Substitutions in an antibody against a DUF4258 domain-containing protein

The target came from a DUF4258 domain-containing protein of a Gammaproteobacteria bacterium: MRLTVHARRRMHQRKVTLREVLNVLRRGAFEEAPAPSLKPPGHWTARLADRTGVAVVIGFDPEGRPIVLDVVTVMRGR

The starting binder was an antibody Fv: VH: QVQLQQSGAELMKPGASVKISCKATGYTLAYYDMEWVKQRPGHGLEWIGEINHSRGIINYNEKFKGKATFTADTSSNTAYMQLSSLTSEDSAVYYCARENGKIDDLIDYWGQGTSVTVSS VL: DIKMTQSPSSMYASLGERVTITCKASQDIYKYLSWFQQKPGKSPKTLIYRASNLADGVPSRFSGSGSGQDYSLTISSLEYEDMGIYYCLQNDDTPYTFGSGTKLEIK

The two are predicted to dock like this:
């Protein structure tokens, strides 16, 4: 798992901890199922959320060896 | 139908304070972040700050710390911005705007604007 | 603070012309750039978010592009209703900052 520069900025702005991000990736449910992305081509994106209201958008190359999850952004709802 | 309805125009004296309201209809204020923006002729648009109403997380532009204060009354679904110690530099149109909670950087609805005029 | 340099400050263009407006950020903003249109006496209206995504209800003649520090808004074929002032906004890092605006007029 990698954090983008933008994701780290959103974590600071929205007071989301690394532990909360990791919990969403491990225990969260898809709000938006994995789907192909145009940028970059061949990558997929997904959105996961947990019951705490933290949501995480990920990007990944499904053909990666290994598959690495890029955390693109985080959101804090209710 | 989402709408942000702001309070009416204000004519103010230097040194006074003003409180601008932004009433949300068609959605629950607490579920979305809100941006506040200043528009002054010759100075374009300036971001004042943002608030997550449910968590009370506020990010002020440093330029407006001490000038602007964000509050909300979730029972009336209304957000507020207070401007203190008014000067002629505060004469502007002020907007509230909703950030879409599912799309990180999308501002999808804007209030109609509130004109504040500070007499010299 | 991230400075946004928008150009041109104003322009005249003919109906049907292709129009391009640019914004340059003082650092990488990772495509967290929006474009807004403001008509006289109206609130801003979002045209483009995250550099290249068209907001709902915006005509397909509008498009956005760019990455890193360099971004552009294009109107493929100018229409009378497109007159107004255009602003970019970076919302990657706080304070979020706008470009100075581009006034678009039809000659």
């Amino acid at each position: 798992m990698r954090l983008t520069v933008h994701a780290r900025r959103r974590m600071h702005q929205r007071k989301v901890t690394l532990r909360e991000v990791l919990n969403v990736l491990r225990r969260g449910a898809f709000e938006e199922a994995p789907a192909p992305s145009l940028k970059p081509p061949g990558h997929w994106t997904a959105r996961l959320a947990d019951r705490t209201g933290v949501a995480v958008v990920i990007g990944f190359d499904p053909e990666g060896r290994p598959i690495v999850l890029d955390v693109v952004t985080v959101m804090r709802g209710r | 139908q989402v709408q942000l309805q702001q309070s009416g125009a204000e004519l103010m004296k230097p040194g006074a304070s003003v409180k601008i309201s932004c009433k949300a209809t068609g959605y629950t204020l607490a579920y979305y972040d809100m941006e506040w923006v200043k528009q002054r002729p010759g100075h374009g648009l300036e971001w004042i700050g943002e608030i997550n109403h449910s968590r009370g997380i506020i990010n002020y532009n440093e330029k407006f710390k001490g000038k602007a204060t964000f509050t909300a009354d979730t029972s009336s679904n209304t957000a507020y911005m207070q401007l203190s110690s008014l000067t002629s530099e505060d004469s502007a149109v002020y907007y509230c705007a909703r950030e879409n909670g599912k799309i990180d950087d999308l501002i999808d609805y804007w209030g109609q604007g509130t004109s504040v005029t500070v007499s010299s | 603070d991230i400075k946004m340099t928008q150009s041109p400050s104003s322009m005249y263009a003919s109906l049907g012309e292709r129009v391009t407006i640019t914004c340059k950020a003082s650092q990488d903003i990772y495509k967290y750039l929006s474009w807004f249109q403001q008509k006289p006496g109206k609130s801003p209206k979002t045209l483009i978010y995250r550099a290249s995504n068209l907001a709902d209800g915006v005509p397909s003649r509008f498009s956005g592009s760019g990455s890193g520090q360099d971004y552009s808004l294009t109107i493929s074929s100018l229409e009378y209703e497109d007159m107004g002032i255009y602003y970019c906004l970076q919302n990657d890092d706080t304070p979020y900052t706008f470009g100075s605006g581009t006034k678009l007029e039809i000659k």

Binder residues carry H: for the heavy chain or L: for the light chain, numbered sequentially along each, and target residues have no prefix. All structures, and all judgments of whether binding rose, fell or held, were computed rather than measured.

The site was rich in positive charge. It comprised helical Val5, His6, Arg9, Arg10, Gln13 and Arg14, strand residues including Arg47, Thr73 and Met75, and loop residues including Lys15, Lys39 and Arg78. The starting binder met the helical arginines with acidic side chains from CDR-H3 and CDR-L3, the third binding loop of each chain.

The first design changed L:lysine 31 to tryptophan, and it likely ranked above the starting binder. This CDR-L1 lysine had sat near the target's Lys39, placing like charges together, whereas tryptophan rested against that residue. Relief of repulsion and a broad ring beside the lysine's hydrocarbon stem may both have helped. The substitution was kept.

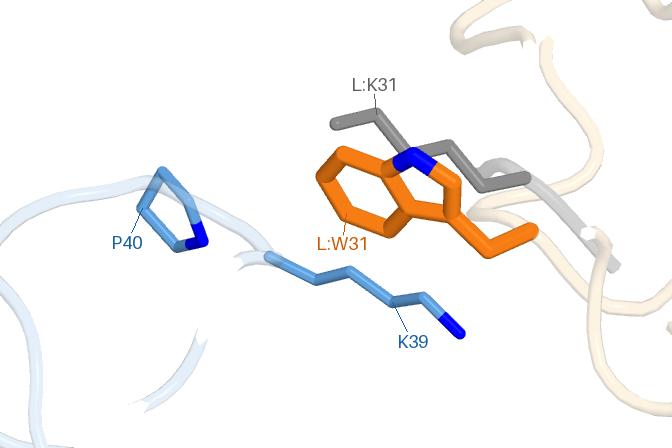
L:lysine 31 to tryptophan beside Lys39 and Pro40, with the old side chain gray, the new one orange and target residues blue. These views use one predicted model apiece and draw its polar contacts as dashes; the description keeps to bonds found in a majority of the models.

When H:glycine 101 was changed to lysine, predicted affinity stayed the same. Glycine had only grazed Arg47 and Met75 from CDR-H3, and the longer lysine reached Gly77. That contact brought no evident advantage, so glycine stayed.

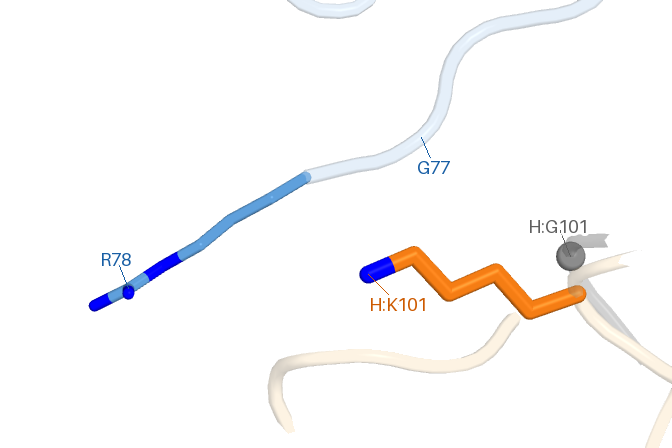
H:glycine 101 to lysine, with target Gly77 and Arg78.

The design changing L:threonine 94 to tyrosine was expected to bind less avidly than the best design so far. Either side chain lay against Gln13, but with tyrosine, Gln13 lost its hydrogen bonds to L:Tyr96 and the backbone of L:Asp92. The large ring may have disturbed the fit of its CDR-L3 neighbors, and it was not kept.

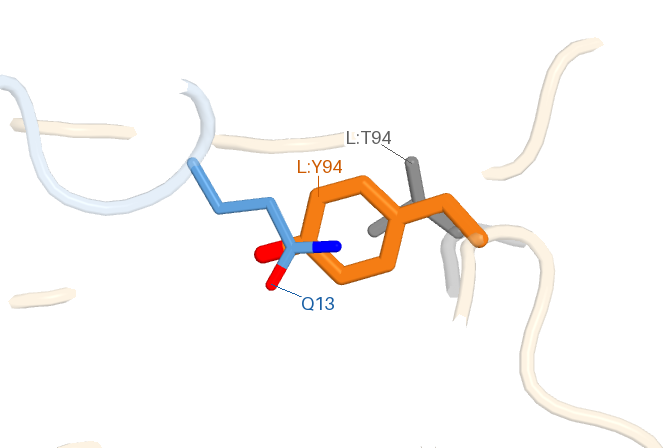
L:threonine 94 to tyrosine, with target Gln13.

With H:aspartate 105 changed to glutamate and L:aspartate 28 to tryptophan, the binder likely ranked below the best design so far. Glutamate extended the existing charge pairing with Arg10 to include Arg14, while tryptophan, like the aspartate before it, hardly reached Arg9. The backbone of L:Asp92 lost its hydrogen bond to Gln13. Neither substitution could be blamed alone, and both were dropped.

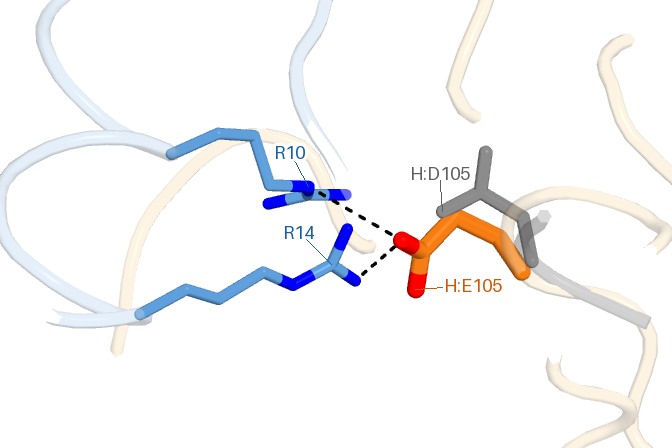
H:aspartate 105 to glutamate, with target Arg10 and Arg14.

Changing L:aspartate 93 to proline lowered predicted affinity. Proline still touched Arg9 but could not form the aspartate's salt bridge. Neighboring L:Asp92 lost its packing against Arg9 and its backbone bond to Gln13, and L:Tyr30 left Val5. Lost charge and a constrained backbone plausibly outweighed the gains, which included a hydrogen bond from H:Glu50 to Gln13. Aspartate was retained.

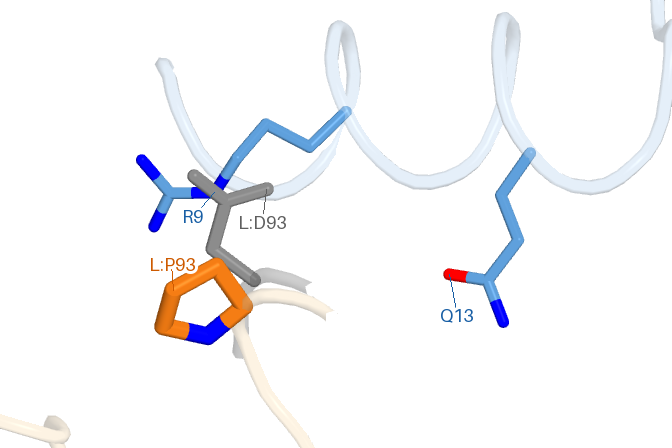
L:aspartate 93 to proline, with target Arg9 and Gln13.

The substitution of H:aspartate 104 to glycine was predicted to weaken binding. In the best design so far, this aspartate formed a salt bridge with Arg14, hydrogen-bonded to Thr73 and leaned against Met75. Glycine left only glancing contact with Arg47 and Met75, and the hydrogen bond from L:Tyr32 to His6 also disappeared. The acid appeared to anchor CDR-H3, and it stayed.

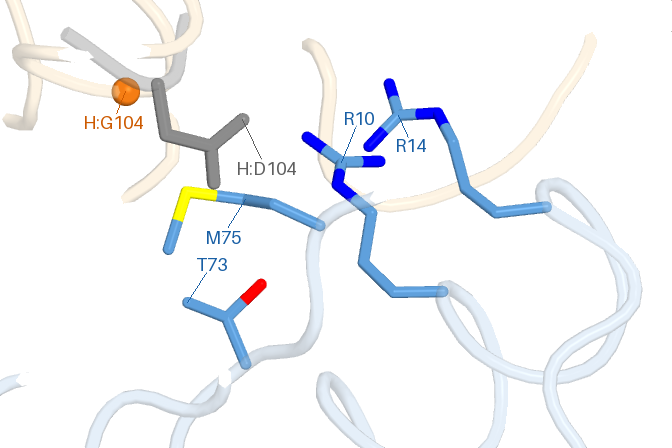
H:aspartate 104 to glycine, with target Arg10, Arg14, Thr73 and Met75.

With L:tyrosine 30 changed to phenylalanine and L:tyrosine 96 to lysine, the binder likely stood level with the best design so far. Phenylalanine preserved the contact with Val5, but lysine gave up the hydrogen bonds of L:Tyr96 to Arg10 and Gln13. New packing of L:Trp31 against Pro40 and L:Arg50 against Lys39 may have compensated. The pair was not carried forward.

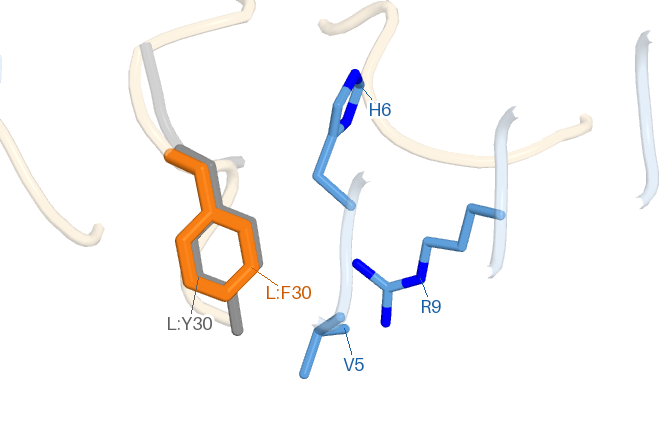
L:tyrosine 30 to phenylalanine, with target Val5, His6 and Arg9.

For the design changing H:glycine 101 to threonine, predicted affinity went up. Threonine brushed Arg47 and Met75 as glycine had, adding only a faint touch on Gly77, so the contacts did not explain the gain. Replacing flexible glycine might have steadied the loop, although lysine had brought no such benefit. H:Thr101 was kept alongside L:Trp31.

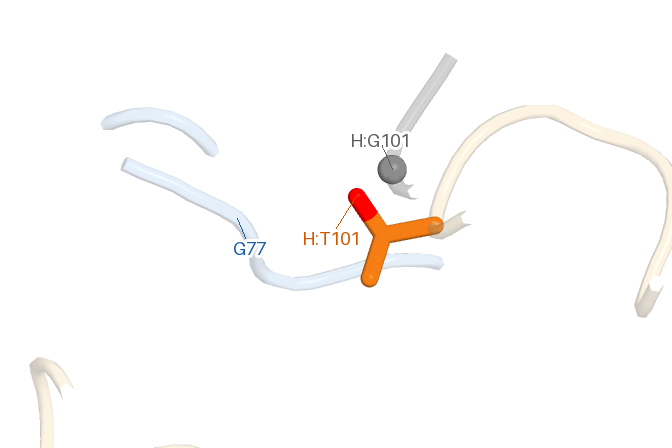
H:glycine 101 to threonine, with target Gly77.

The design changing L:threonine 94 to isoleucine was expected to bind about as avidly as the best design so far. Isoleucine, which branches near the backbone like threonine, maintained the packing against Gln13. Together with the tyrosine result, this suggested that compact shape mattered more than a hydroxyl. Threonine remained.

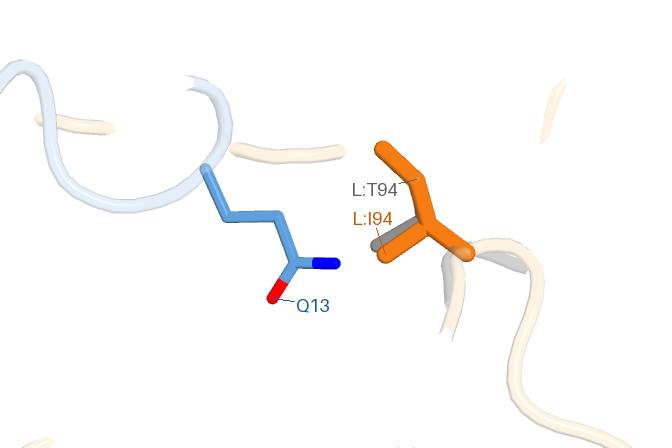
L:threonine 94 to isoleucine, with target Gln13.

With H:isoleucine 103 changed to tyrosine, the binder likely ranked alongside the best design so far. Isoleucine had scarcely met Arg47, and tyrosine found no lasting partner. This CDR-H3 side chain seemed to contribute little to the interface, and isoleucine stayed.

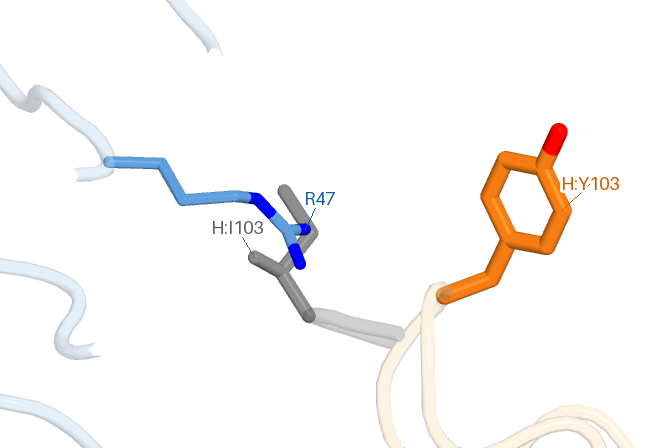
H:isoleucine 103 to tyrosine near target Arg47, with the old binder laid onto the new pose.

Changing H:lysine 102 to tryptophan together with L:aspartate 92 to glutamine brought predicted affinity down. Tryptophan removed a positive charge near Arg78, lay against Glu31 and Arg78, and made a backbone hydrogen bond to Arg47. Glutamine kept a hydrogen bond to His6 but lost the Arg9 salt bridge and the backbone bonds to Arg10 and Gln13. The effects could not be separated, and neither substitution was kept.

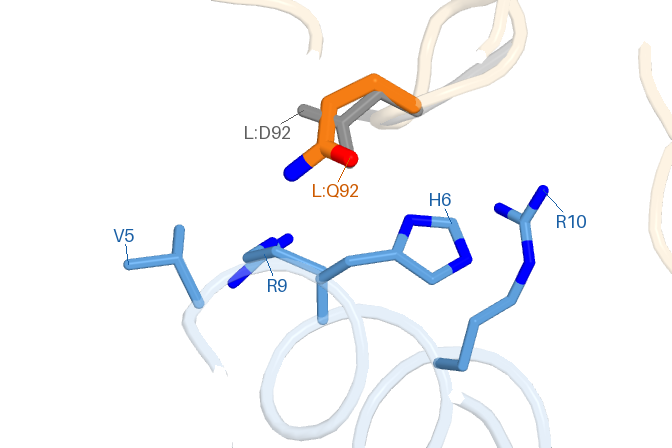
L:aspartate 92 to glutamine, with target Val5, His6, Arg9 and Arg10.

The design changing H:threonine 101 to asparagine was predicted to bind much as the best design so far did. Threonine's faint contacts gave way to no persistent ones, and L:Tyr30 slipped off His6. Direct contact therefore seemed an unlikely source of threonine's earlier benefit. Threonine was retained.

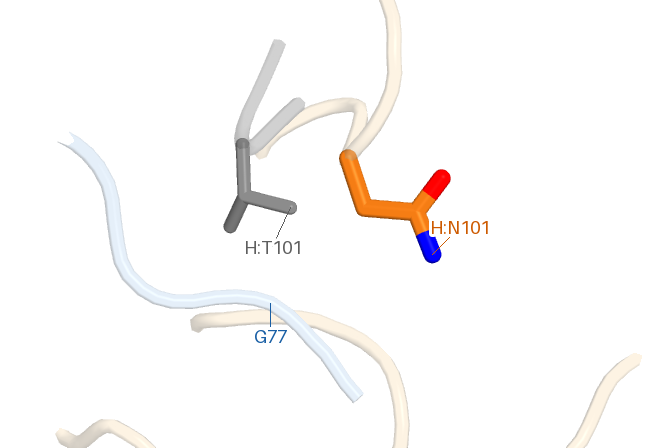
H:threonine 101 to asparagine, with target Gly77.

With H:isoleucine 57 changed to leucine and L:tyrosine 32 to serine, the binder likely ranked far below the best design so far. In CDR-H2, leucine kept the contact with Lys15 and added Arg14, while H:Thr101 settled against Gly77. Serine, however, lost the tyrosine's packing and hydrogen bond with His6. Stripping that ring from the histidine was a plausible cause, though it was never tested alone. Both substitutions were discarded.

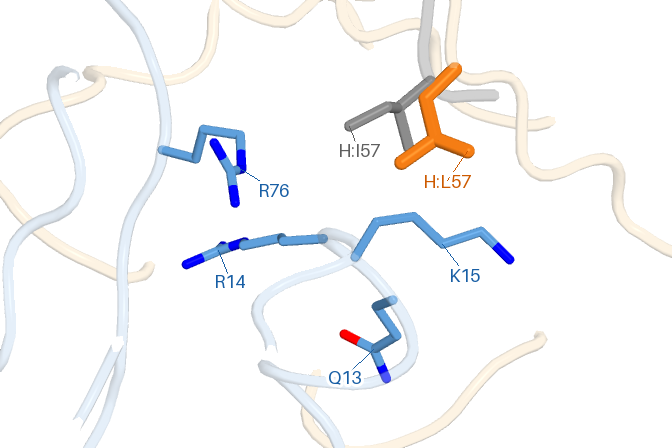
H:isoleucine 57 to leucine, with target Gln13, Arg14, Lys15 and Arg76.

When L:serine 52 was changed to threonine and L:aspartate 92 to glycine, predicted affinity rose. In CDR-L2, threonine preserved the hydrogen bond to Lys39 and added packing against it. Glycine surrendered the aspartate's bonds to His6, Arg9, Arg10 and Gln13, but other residues engaged: H:Glu50 hydrogen-bonded to Gln13, L:Gln27 did so to Arg9, and H:Thr101 pressed against Arg14. Removing the side chain may have let the helix seat differently. Both substitutions were carried forward.

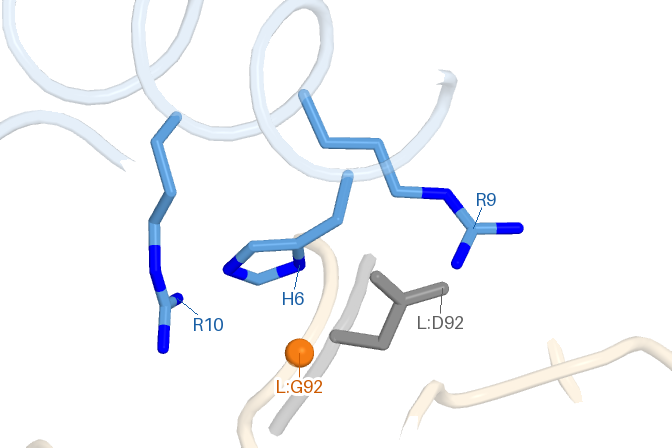
L:aspartate 92 to glycine, with target His6, Arg9 and Arg10.

The design changing H:aspartate 105 to glutamate, this time alone, was expected to bind far less avidly than the best design so far. Aspartate now formed salt bridges with Arg10 and Arg14, whereas glutamate held no stable contact, and H:Thr101 lost Arg14 too. New backbone-mediated hydrogen bonds elsewhere did not make up for this. With charge unchanged, side-chain length was the probable problem, although glutamate had reached these arginines in the earlier background. Aspartate stayed.

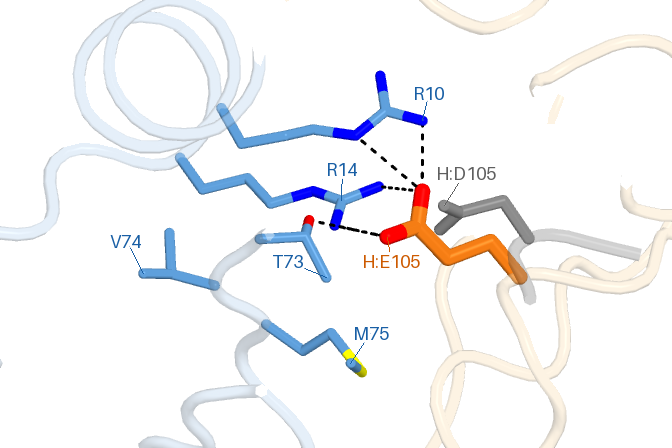
H:aspartate 105 to glutamate, with target Arg10, Arg14, Thr73, Val74 and Met75.

With L:glycine 92 changed back to aspartate, the binder likely ranked below the best design so far. The aspartate recovered its salt bridge and hydrogen bonds, but the contacts recently gained by H:Glu50, H:Thr101 and L:Gln27 vanished. Because L:Thr52 remained, this comparison isolated a benefit of glycine and suggested that a well-connected residue could still hinder the surrounding interface. Glycine was kept.

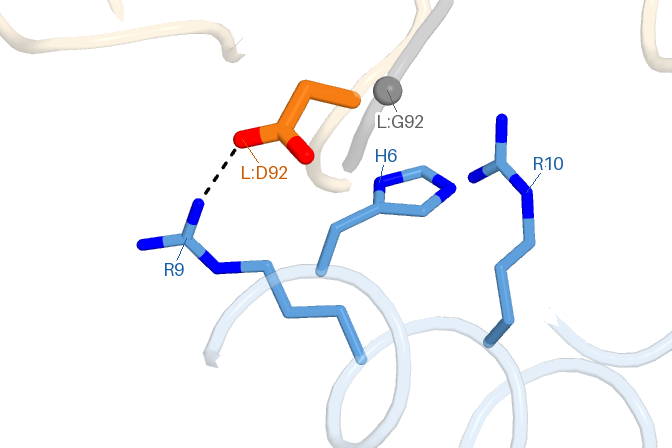
L:glycine 92 to aspartate, with target His6, Arg9 and Arg10.

The best design overall carried L:Trp31, L:Thr52, L:Gly92 and H:Thr101. It was predicted to bind far better than the start, and its interface was modelled with confidence.

Its sequence was: VH: QVQLQQSGAELMKPGASVKISCKATGYTLAYYDMEWVKQRPGHGLEWIGEINHSRGIINYNEKFKGKATFTADTSSNTAYMQLSSLTSEDSAVYYCARENTKIDDLIDYWGQGTSVTVSS VL: DIKMTQSPSSMYASLGERVTITCKASQDIYWYLSWFQQKPGKSPKTLIYRATNLADGVPSRFSGSGSGQDYSLTISSLEYEDMGIYYCLQNGDTPYTFGSGTKLEIK

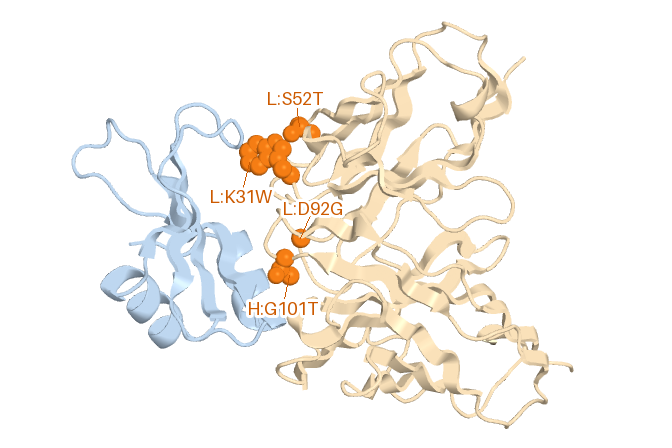
The whole final complex, with the target pale blue, the binder pale orange and side chains that differ from the start as orange spheres.

Overall, the predictions favored precisely placed acids against the target's helical arginines: L:Asp93 at Arg9 and the short H:Asp105 at Arg10 and Arg14, accompanied by the untested H:Glu99. H:Asp104 was also preferred to glycine, though it was not among the final model's main contacts. Around this charged core, they favored tryptophan over lysine at L:31 beside Lys39, a compact threonine or isoleucine at L:94 against Gln13, and probably tyrosine at L:32 against His6. Glycine suited L:92 and threonine or asparagine suited H:101, while the separate value of L:Thr52 remained unknown.

The predictions argued against lysine at L:31, proline at L:93, a bulky ring at L:94 and a longer acid at H:105. Even on this positively charged surface, they disfavored aspartate at L:92, whose salt bridge seemed to come at the expense of the neighboring contacts.